Student: A phenylalanine on a target helix, flanked by histidines and aliphatic side chains, marks this site on an HxlR family DNA-binding transcriptional regulator.

The target is: MNEFSFDQKKIFIAHRIISTKWNIHILFILSHGPSKFSEILHIIPSISDTSLSRCLKGLQTDGIVKKTVSMDRPLQIVYELTPKGLSLAEIIPYLVIWTGIVDPYKKVNAQYPNCKIINRQ

The starting minibinder, 64 residues long, is: PPPPGMSPRRRRFAEIFFEARRMLGRVMSDDEFDEKVRELRRRFPDLSDDEAFIYVAMAYAALQ

Predicted starting complex, target first:
């Protein structure tokens, strides 16, 4: 079916993102809304300022995260997922739920009704 | 006028995630983990089993 085609750039981006320790957490946090740098630091206690800065820069370069100016007062710089980043973040519930499956024959989609990828089936 | 702050969705995420983080130790048995998932659901009854597991698992990994 032509709706699904391989994109070499996406597979390499996916490999890089999954292999970097905190990227999944950053995606998870940002999938729940825009966040300031300090808020992300506070949520992930083991990450250093330097590591978070490096992770966010990599995610920006890959087109997954963007900086925006919040319309809240006072005006603030926040990080948020791009549309590409939002679609990638949909895999996080699937990956995490997989770690909790006790019966290896149980279908993931039958156990996880809140995952949009699963619920399309 | 309401104070400036994070969105309601982001605020709810932070509330649940910090509660999950507070109840976890760095070393836990599988049974203790399952108990913490149930405890999080009692604290936030609107969470599904899947959501509670995700919060607890991600909070556990954030401590490592």
């Amino acid at each position: 079916m032509n709706e699904f085609s391989f994109d070499q750039k996406k597979i390499f981006i996916a490999h890089r993102i999954i292999s970097t320790k905190w990227n999944i957490h950053i995606l998870f946090i940002l999938s729940h809304g825009p966040s300031k740098f300090s808020e992300i630091l506070h949520i992930i206690p083991s990450i250093s300022d330097t590591s978070l800065s490096r992770c966010l820069k990599g995610l920006q370069t890959d087109g997954i995260v963007k900086k925006t100016v919040s319309m809240d007062r006072p005006l603030q710089i926040v990080y948020e997922l791009t549309p590409k980043g939002l679609s990638l973040a949909e895999i996080i519930p699937y990956l995490v739920i997989w770690t909790g499956i006790v019966d290896p024959y149980k279908k993931v989609n039958a156990q996880y009704p809140n995952c949009k990828i699963i619920n399309r089936q | 006028p309401p104070p400036p702050g994070m969105s309601p969705r982001r605020r709810r995420f932070a509330e649940i995630f910090f509660e999950a983080r507070r109840m976890l130790g760095r070393v836990m048995s599988d049974d203790e983990f399952d108990e913490k998932v149930r405890e999080l659901r009692r604290r936030f009854p609107d969470l599904s089993d899947d959501e509670a597991f995700i919060y607890v698992a991600m909070a556990y990994a954030a401590l490592q």

How do they meet?

Tutor: The binder's first and third helices gather around that phenylalanine, target F28, touching it with F13, F17, I54, Y55 and M58. Every structure and outcome we discuss is computed, not measured.

Student: Binder F17 rests against target F28 and I43, while binder R21 hydrogen-bonds to the backbone of target H42 and I43 and touches P45. Is the F17→Y + R21→E variant predicted to bind more strongly?

Tutor: No, it appears to bind more weakly, and no reliable bound arrangement emerges. Glutamate cannot donate arginine's hydrogen bonds, and tyrosine brings a hydroxyl to a greasy contact, so either could be responsible. The starting design stays.

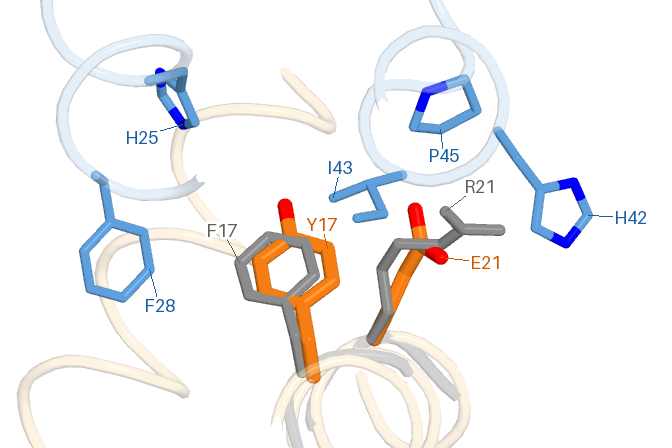
Binder F17→Y + R21→E with target H25, F28, H42, I43 and P45, showing old side chains in gray, new ones in orange and target residues in blue. Only one of the repeated predictions is pictured each time, with dashes for its possible hydrogen bonds; the text follows the consensus of the predictions, so the two can differ.

Student: Binder S48, in a loop, has no lasting target contact, and L63, in the third helix, grazes target P45 and S46. Is predicted binding lower or higher after S48→T + L63→Y?

Tutor: Lower, so both are dropped. The threonine makes no steady contact and the tyrosine only brushes target S46. Binder A62 loses its backbone hydrogen bond to target H25, which may matter, although other contacts form.

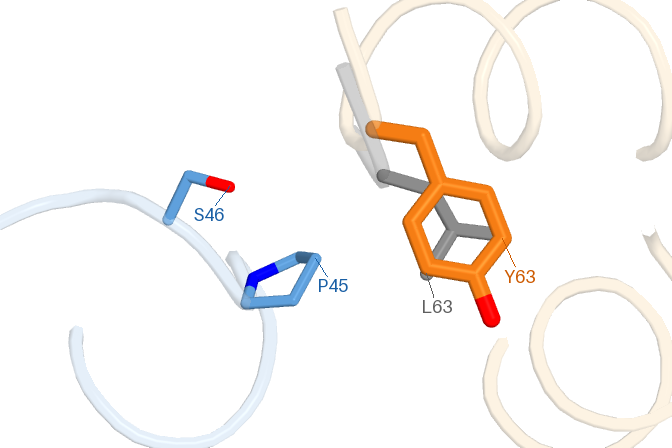
Binder L63→Y beside target P45 and S46.

Student: Binder F53, in the third helix, lies against target V96, I97 and G100. Any predicted binding penalty from F53→Y?

Tutor: None; it's a bonus, and Y53 joins the best design so far. The ring keeps its packing and gains hydrogen bonds to target T99 and the backbone of G100. The hydroxyl probably helps because polar partners lie right at the edge of this nonpolar patch.

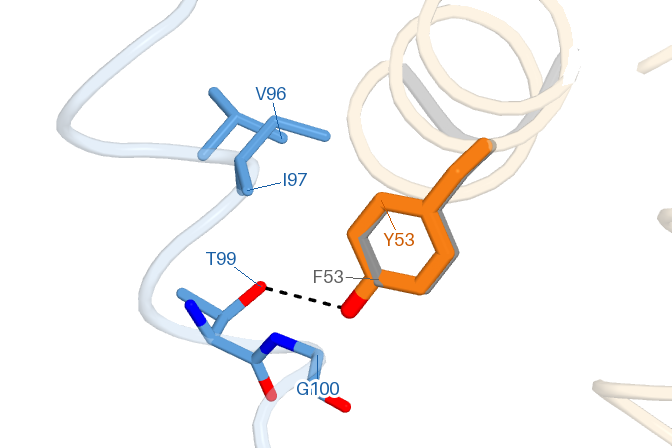
Binder F53→Y with target V96, I97, T99 and G100.

Student: On the same helix, binder M58 nestles among target I24, H25, F28 and V96. Is the M58→L variant a weaker or stronger partner in the predictions?

Tutor: Weaker, it appears, so methionine stays. Leucine retains the position's backbone hydrogen bond to target H25 and most of the packing, but misses I24. The longer, unbranched methionine seems to reach where leucine cannot.

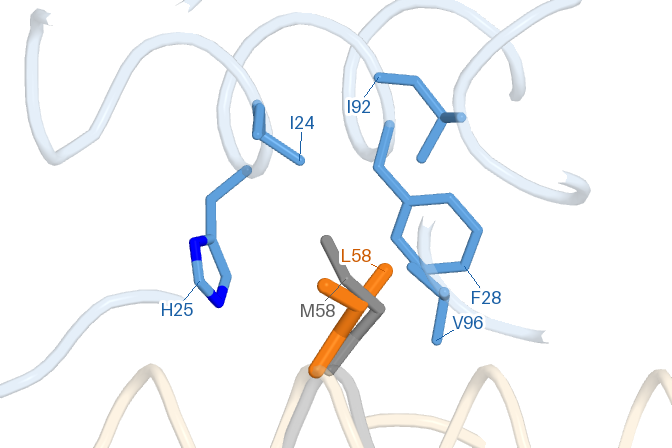
Binder M58→L among target I24, H25, F28, I92 and V96.

Student: Binder D50, early in the third helix, touches target I97. Would D50→M hurt how this binder sticks?

Tutor: Yes, it's predicted to hurt, and it is not kept. Methionine still touches target I97, but the binder shifts: its Y53 and I54 leave that isoleucine, and its R21 loses the bond to target H42. Those losses probably outweigh new contacts from binder P3, R9 and R10.

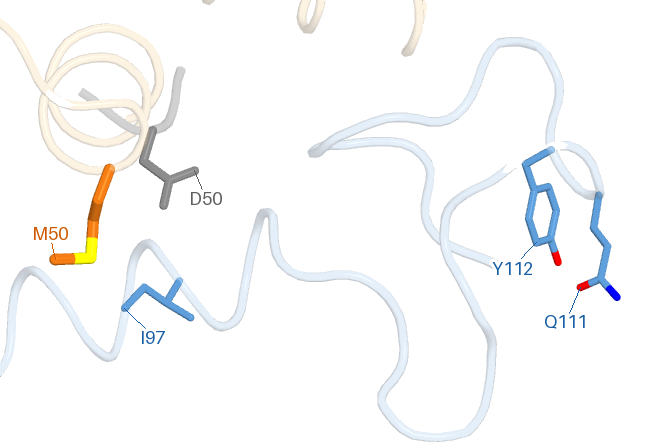
Binder D50→M near target I97, Q111 and Y112.

Student: Late in that helix, binder A62 hydrogen-bonds through its backbone to target H25 and S46, and the binder's terminal Q64 skims target K21 and S46. Is A62→M + Q64→H predicted to bind more strongly?

Tutor: No, it appears to bind more weakly, so neither is retained. Methionine contacts target H25 and I29, while histidine finds no steady partner. Binder M58 loses its hold on target I24 and H25, suggesting that the larger neighbor crowds it, though this trial cannot separate the replacements.

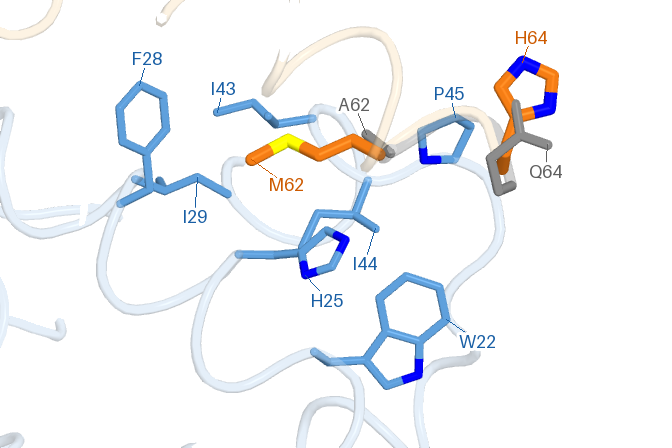
Binder A62→M + Q64→H with target W22, H25, F28, I29 and I44.

Student: In the first helix, binder F13 sits against target F28, I29 and H32. Is modelled binding lower or higher after F13→L?

Tutor: Lower, and F13 remains. Leucine keeps target I29 and H32 but trades F28 for I43. The binder moves, its F18 leaves target I43, and its R21 loses the bonds to the target backbone. The aromatic ring may be what seats this helix.

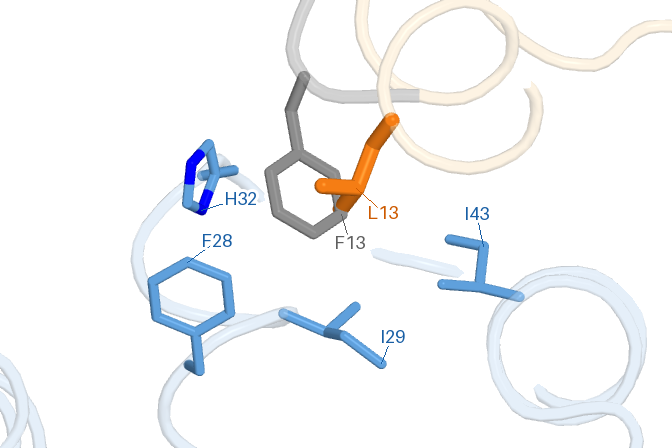
Binder F13→L with target F28, I29, H32 and I43.

Student: Binder P3 is a loop residue without a steady contact, and M58 still touches target I24, H25, F28 and V96. Any binding penalty from P3→D + M58→I?

Tutor: Yes, a predicted penalty, so the pair is set aside. Aspartate forms a salt bridge with target K36 but also approaches the negatively charged E39. Isoleucine, like leucine, misses target I24. Lost packing, charge repulsion or both could explain it.

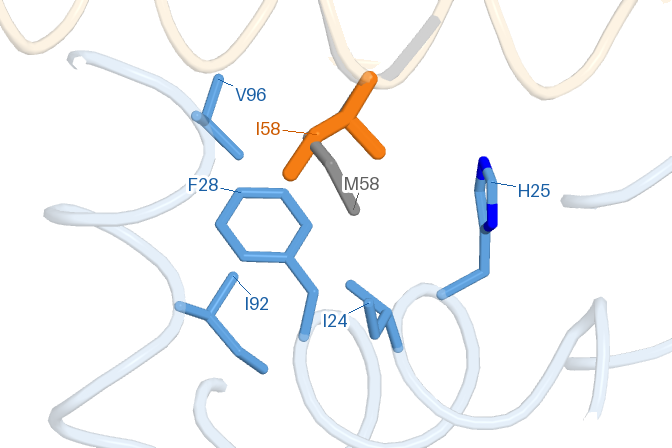
Binder M58→I among target I24, H25, F28, I92 and V96.

Student: Binder Y53 covers target V96, I97 and G100, with hydrogen bonds to T99 and G100. Is the Y53→E variant a weaker or stronger partner?

Tutor: Far weaker, the prediction says, and the binder can no longer be placed with confidence. Glutamate removes the ring and puts a charge against a largely nonpolar surface, where shedding its water is probably costly. Tyrosine stays.

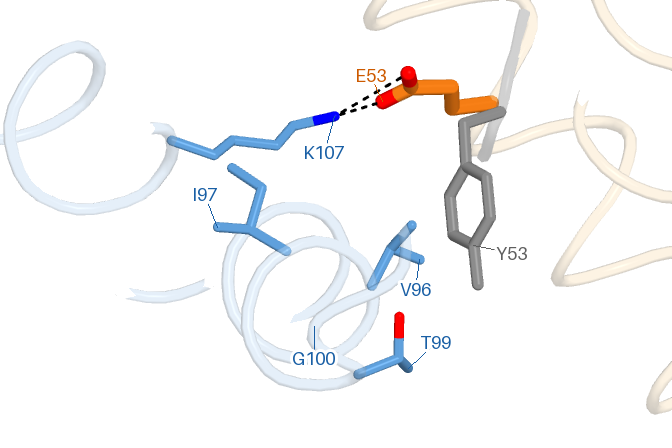
Binder Y53→E with target V96, I97, T99, G100 and K107.

Student: Binder R10, in the first helix, leans on target H32 and G33, bonding to S35 and, backbone to backbone, to H32. Binder A61, in the third, just reaches target W22 and H25. Would R10→K + A61→G hurt binding?

Tutor: No, it's predicted to help, actually, and both enter the best design so far. Lysine keeps the packing and the bond to target S35, and bonds to the backbone of I29 and G33. Glycine's contacts remain marginal. Elsewhere, binder E51 and I54 reach target I117, and binder A62 meets target I44. Lysine's bonds or the room left by glycine might account for the gain, but neither is tested alone.

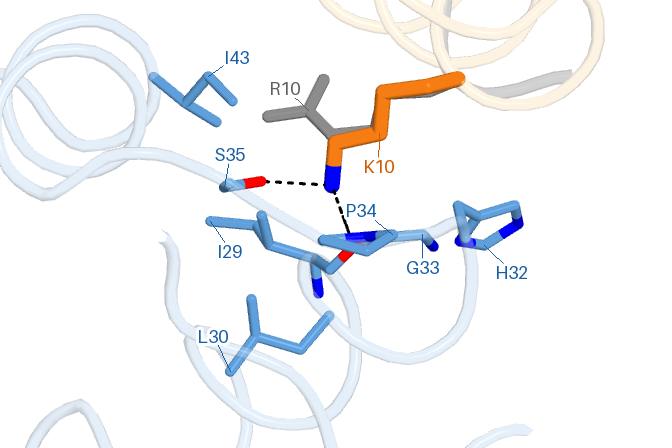
Binder R10→K with target I29, H32, G33, P34 and S35.

Student: Binder V27 lies in a loop with no regular target partner, while M58 keeps its contacts around target I24 and F28. Is V27→D + M58→L predicted to bind more strongly?

Tutor: No, it appears weaker and is discarded. Aspartate gains no steady contact, and leucine again lacks target I24, consistent with its showing alone.

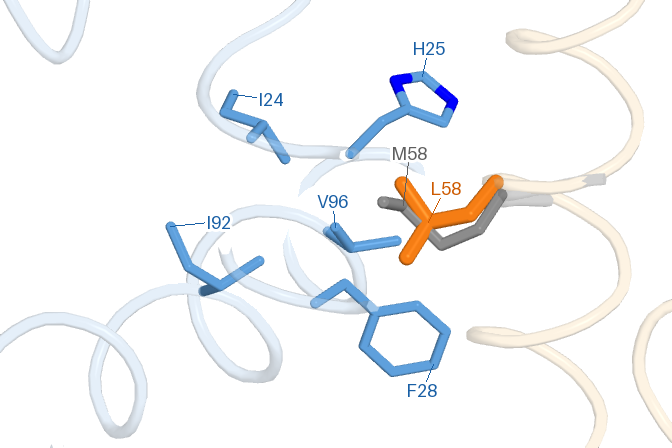
Binder M58→L with target I24, H25, F28 and V96.

Student: With binder D50 on target I97 and binder M58 in the same niche, is expected binding lower or higher after D50→A + M58→L?

Tutor: Lower, so neither carries forward. Alanine preserves the contact with target I97, while leucine falls short of I24. Since leucine alone could explain the result, we learn little about alanine.

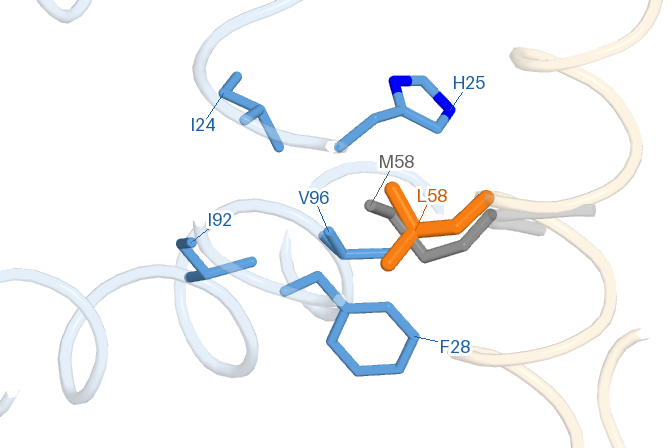
Binder M58→L beside target I24, H25, F28 and V96.

Student: Binder E15, in the first helix, has no persistent target contact. Any binding penalty from E15→R + M58→L, which also replaces the methionine touching target I24?

Tutor: Yes, a penalty is predicted, and the best design so far stands. Arginine finds no partner on the target, leucine misses I24, and binder E51 and I54 lose target I117. Leucine is the likeliest cause, given its earlier results.

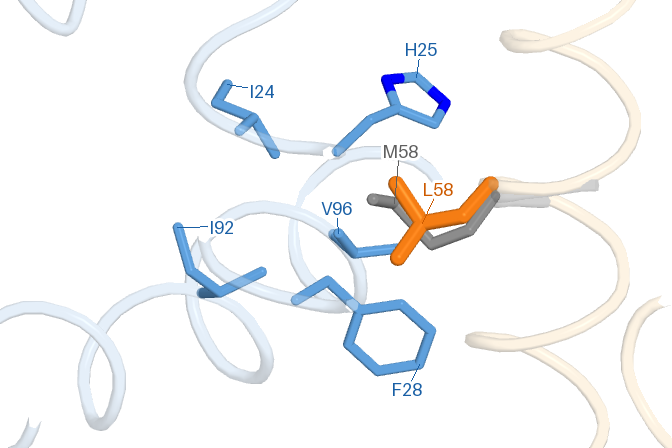
Binder M58→L near target I24, H25, F28 and V96.

Student: Binder D50 touches target I97, and binder A62 now sits against target I44 while bonding to H25 and S46. Is D50→L + A62→Y a weaker or stronger partner?

Tutor: Much weaker in the prediction, so both are rejected. There is no dependable complex from which to read contacts. Tyrosine may be too bulky for alanine's space, and leucine may disturb position 50 as methionine does, but their shares are unknown.

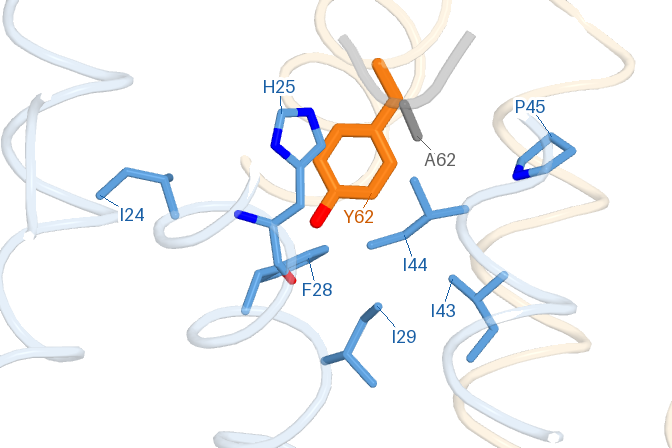
Binder A62→Y with target H25, F28, I29, I43, I44 and P45.

Student: Binder A14, in the first helix, makes no steady contact, while I54, in the third, touches target F28, P93, V96, I97 and I117. Would A14→L + I54→V hurt how the binder sticks?

Tutor: No, it's expected to help, and both are kept. Leucine reaches target I43, and valine holds the same patch but exchanges I117 for Y112. Binder A62 adds a bond between its backbone and that of target S46, while binder E51 loses target I117. Added nonpolar packing, a better fit for the smaller valine, or both may be responsible.

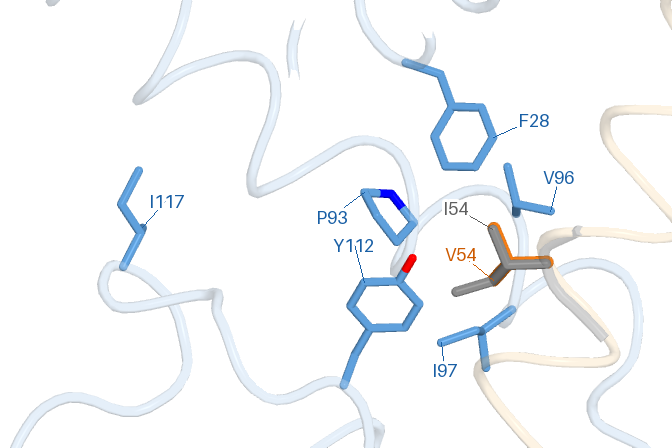
Binder I54→V with target F28, P93, V96, I97, Y112 and I117.

Student: Neither E15 nor I16, in the binder's first helix, consistently touches the target. Is E15→R + I16→V predicted to bind more strongly?

Tutor: No, it appears comparable. The new side chains also stay out of the interface, which probably explains it, and they are not adopted.

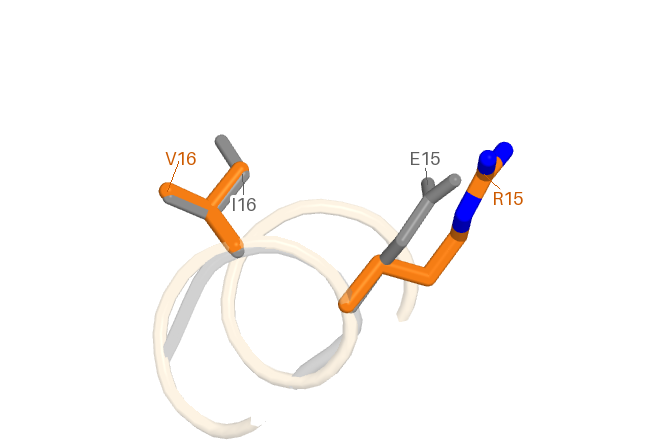
Binder E15→R + I16→V, with no target residue near enough to draw.

Student: Which design is best overall?

Tutor: The one carrying R10→K + A14→L + F53→Y + I54→V + A61→G, which has a confidently modelled interface and is predicted to bind far better than the start.

Its sequence is: PPPPGMSPRKRRFLEIFFEARRMLGRVMSDDEFDEKVRELRRRFPDLSDDEAYVYVAMAYGALQ

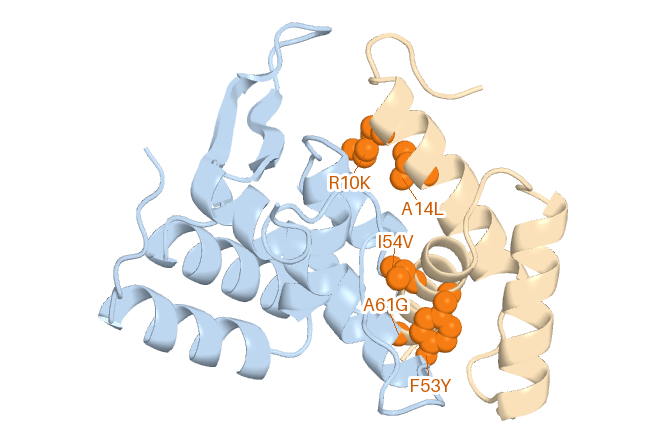
The whole final complex, with the target pale blue, the binder pale orange and side chains that differ from the start as orange spheres.

Student: So what does this target want from a binder?

Tutor: The predictions favor a nonpolar core over target F28, I43 and V96. On the binder, that means aromatic F13, F17, F18 and Y55, the pairing of L14 with V54, and a long, flexible M58 that reaches target I24.

Around that core they favor hydrogen bonds: binder Y53 to target T99 and G100, binder R21 to the backbone of target H42 and I43, and the backbone of a small A62 to target H25 and S46. Binder K10, introduced together with G61, ends up bonding to target P34 and S35 and forming a salt bridge with E39.

On the binder, they argue against branched replacements at 58 and against losing the ring at 13 or 53. From paired replacements only, they also disfavor bulk at 62 and an acid at 21. Finally, a large greasy residue at 50 fares poorly despite its nonpolar neighbor, so a replacement that looks suitable locally is worth checking for what it displaces elsewhere.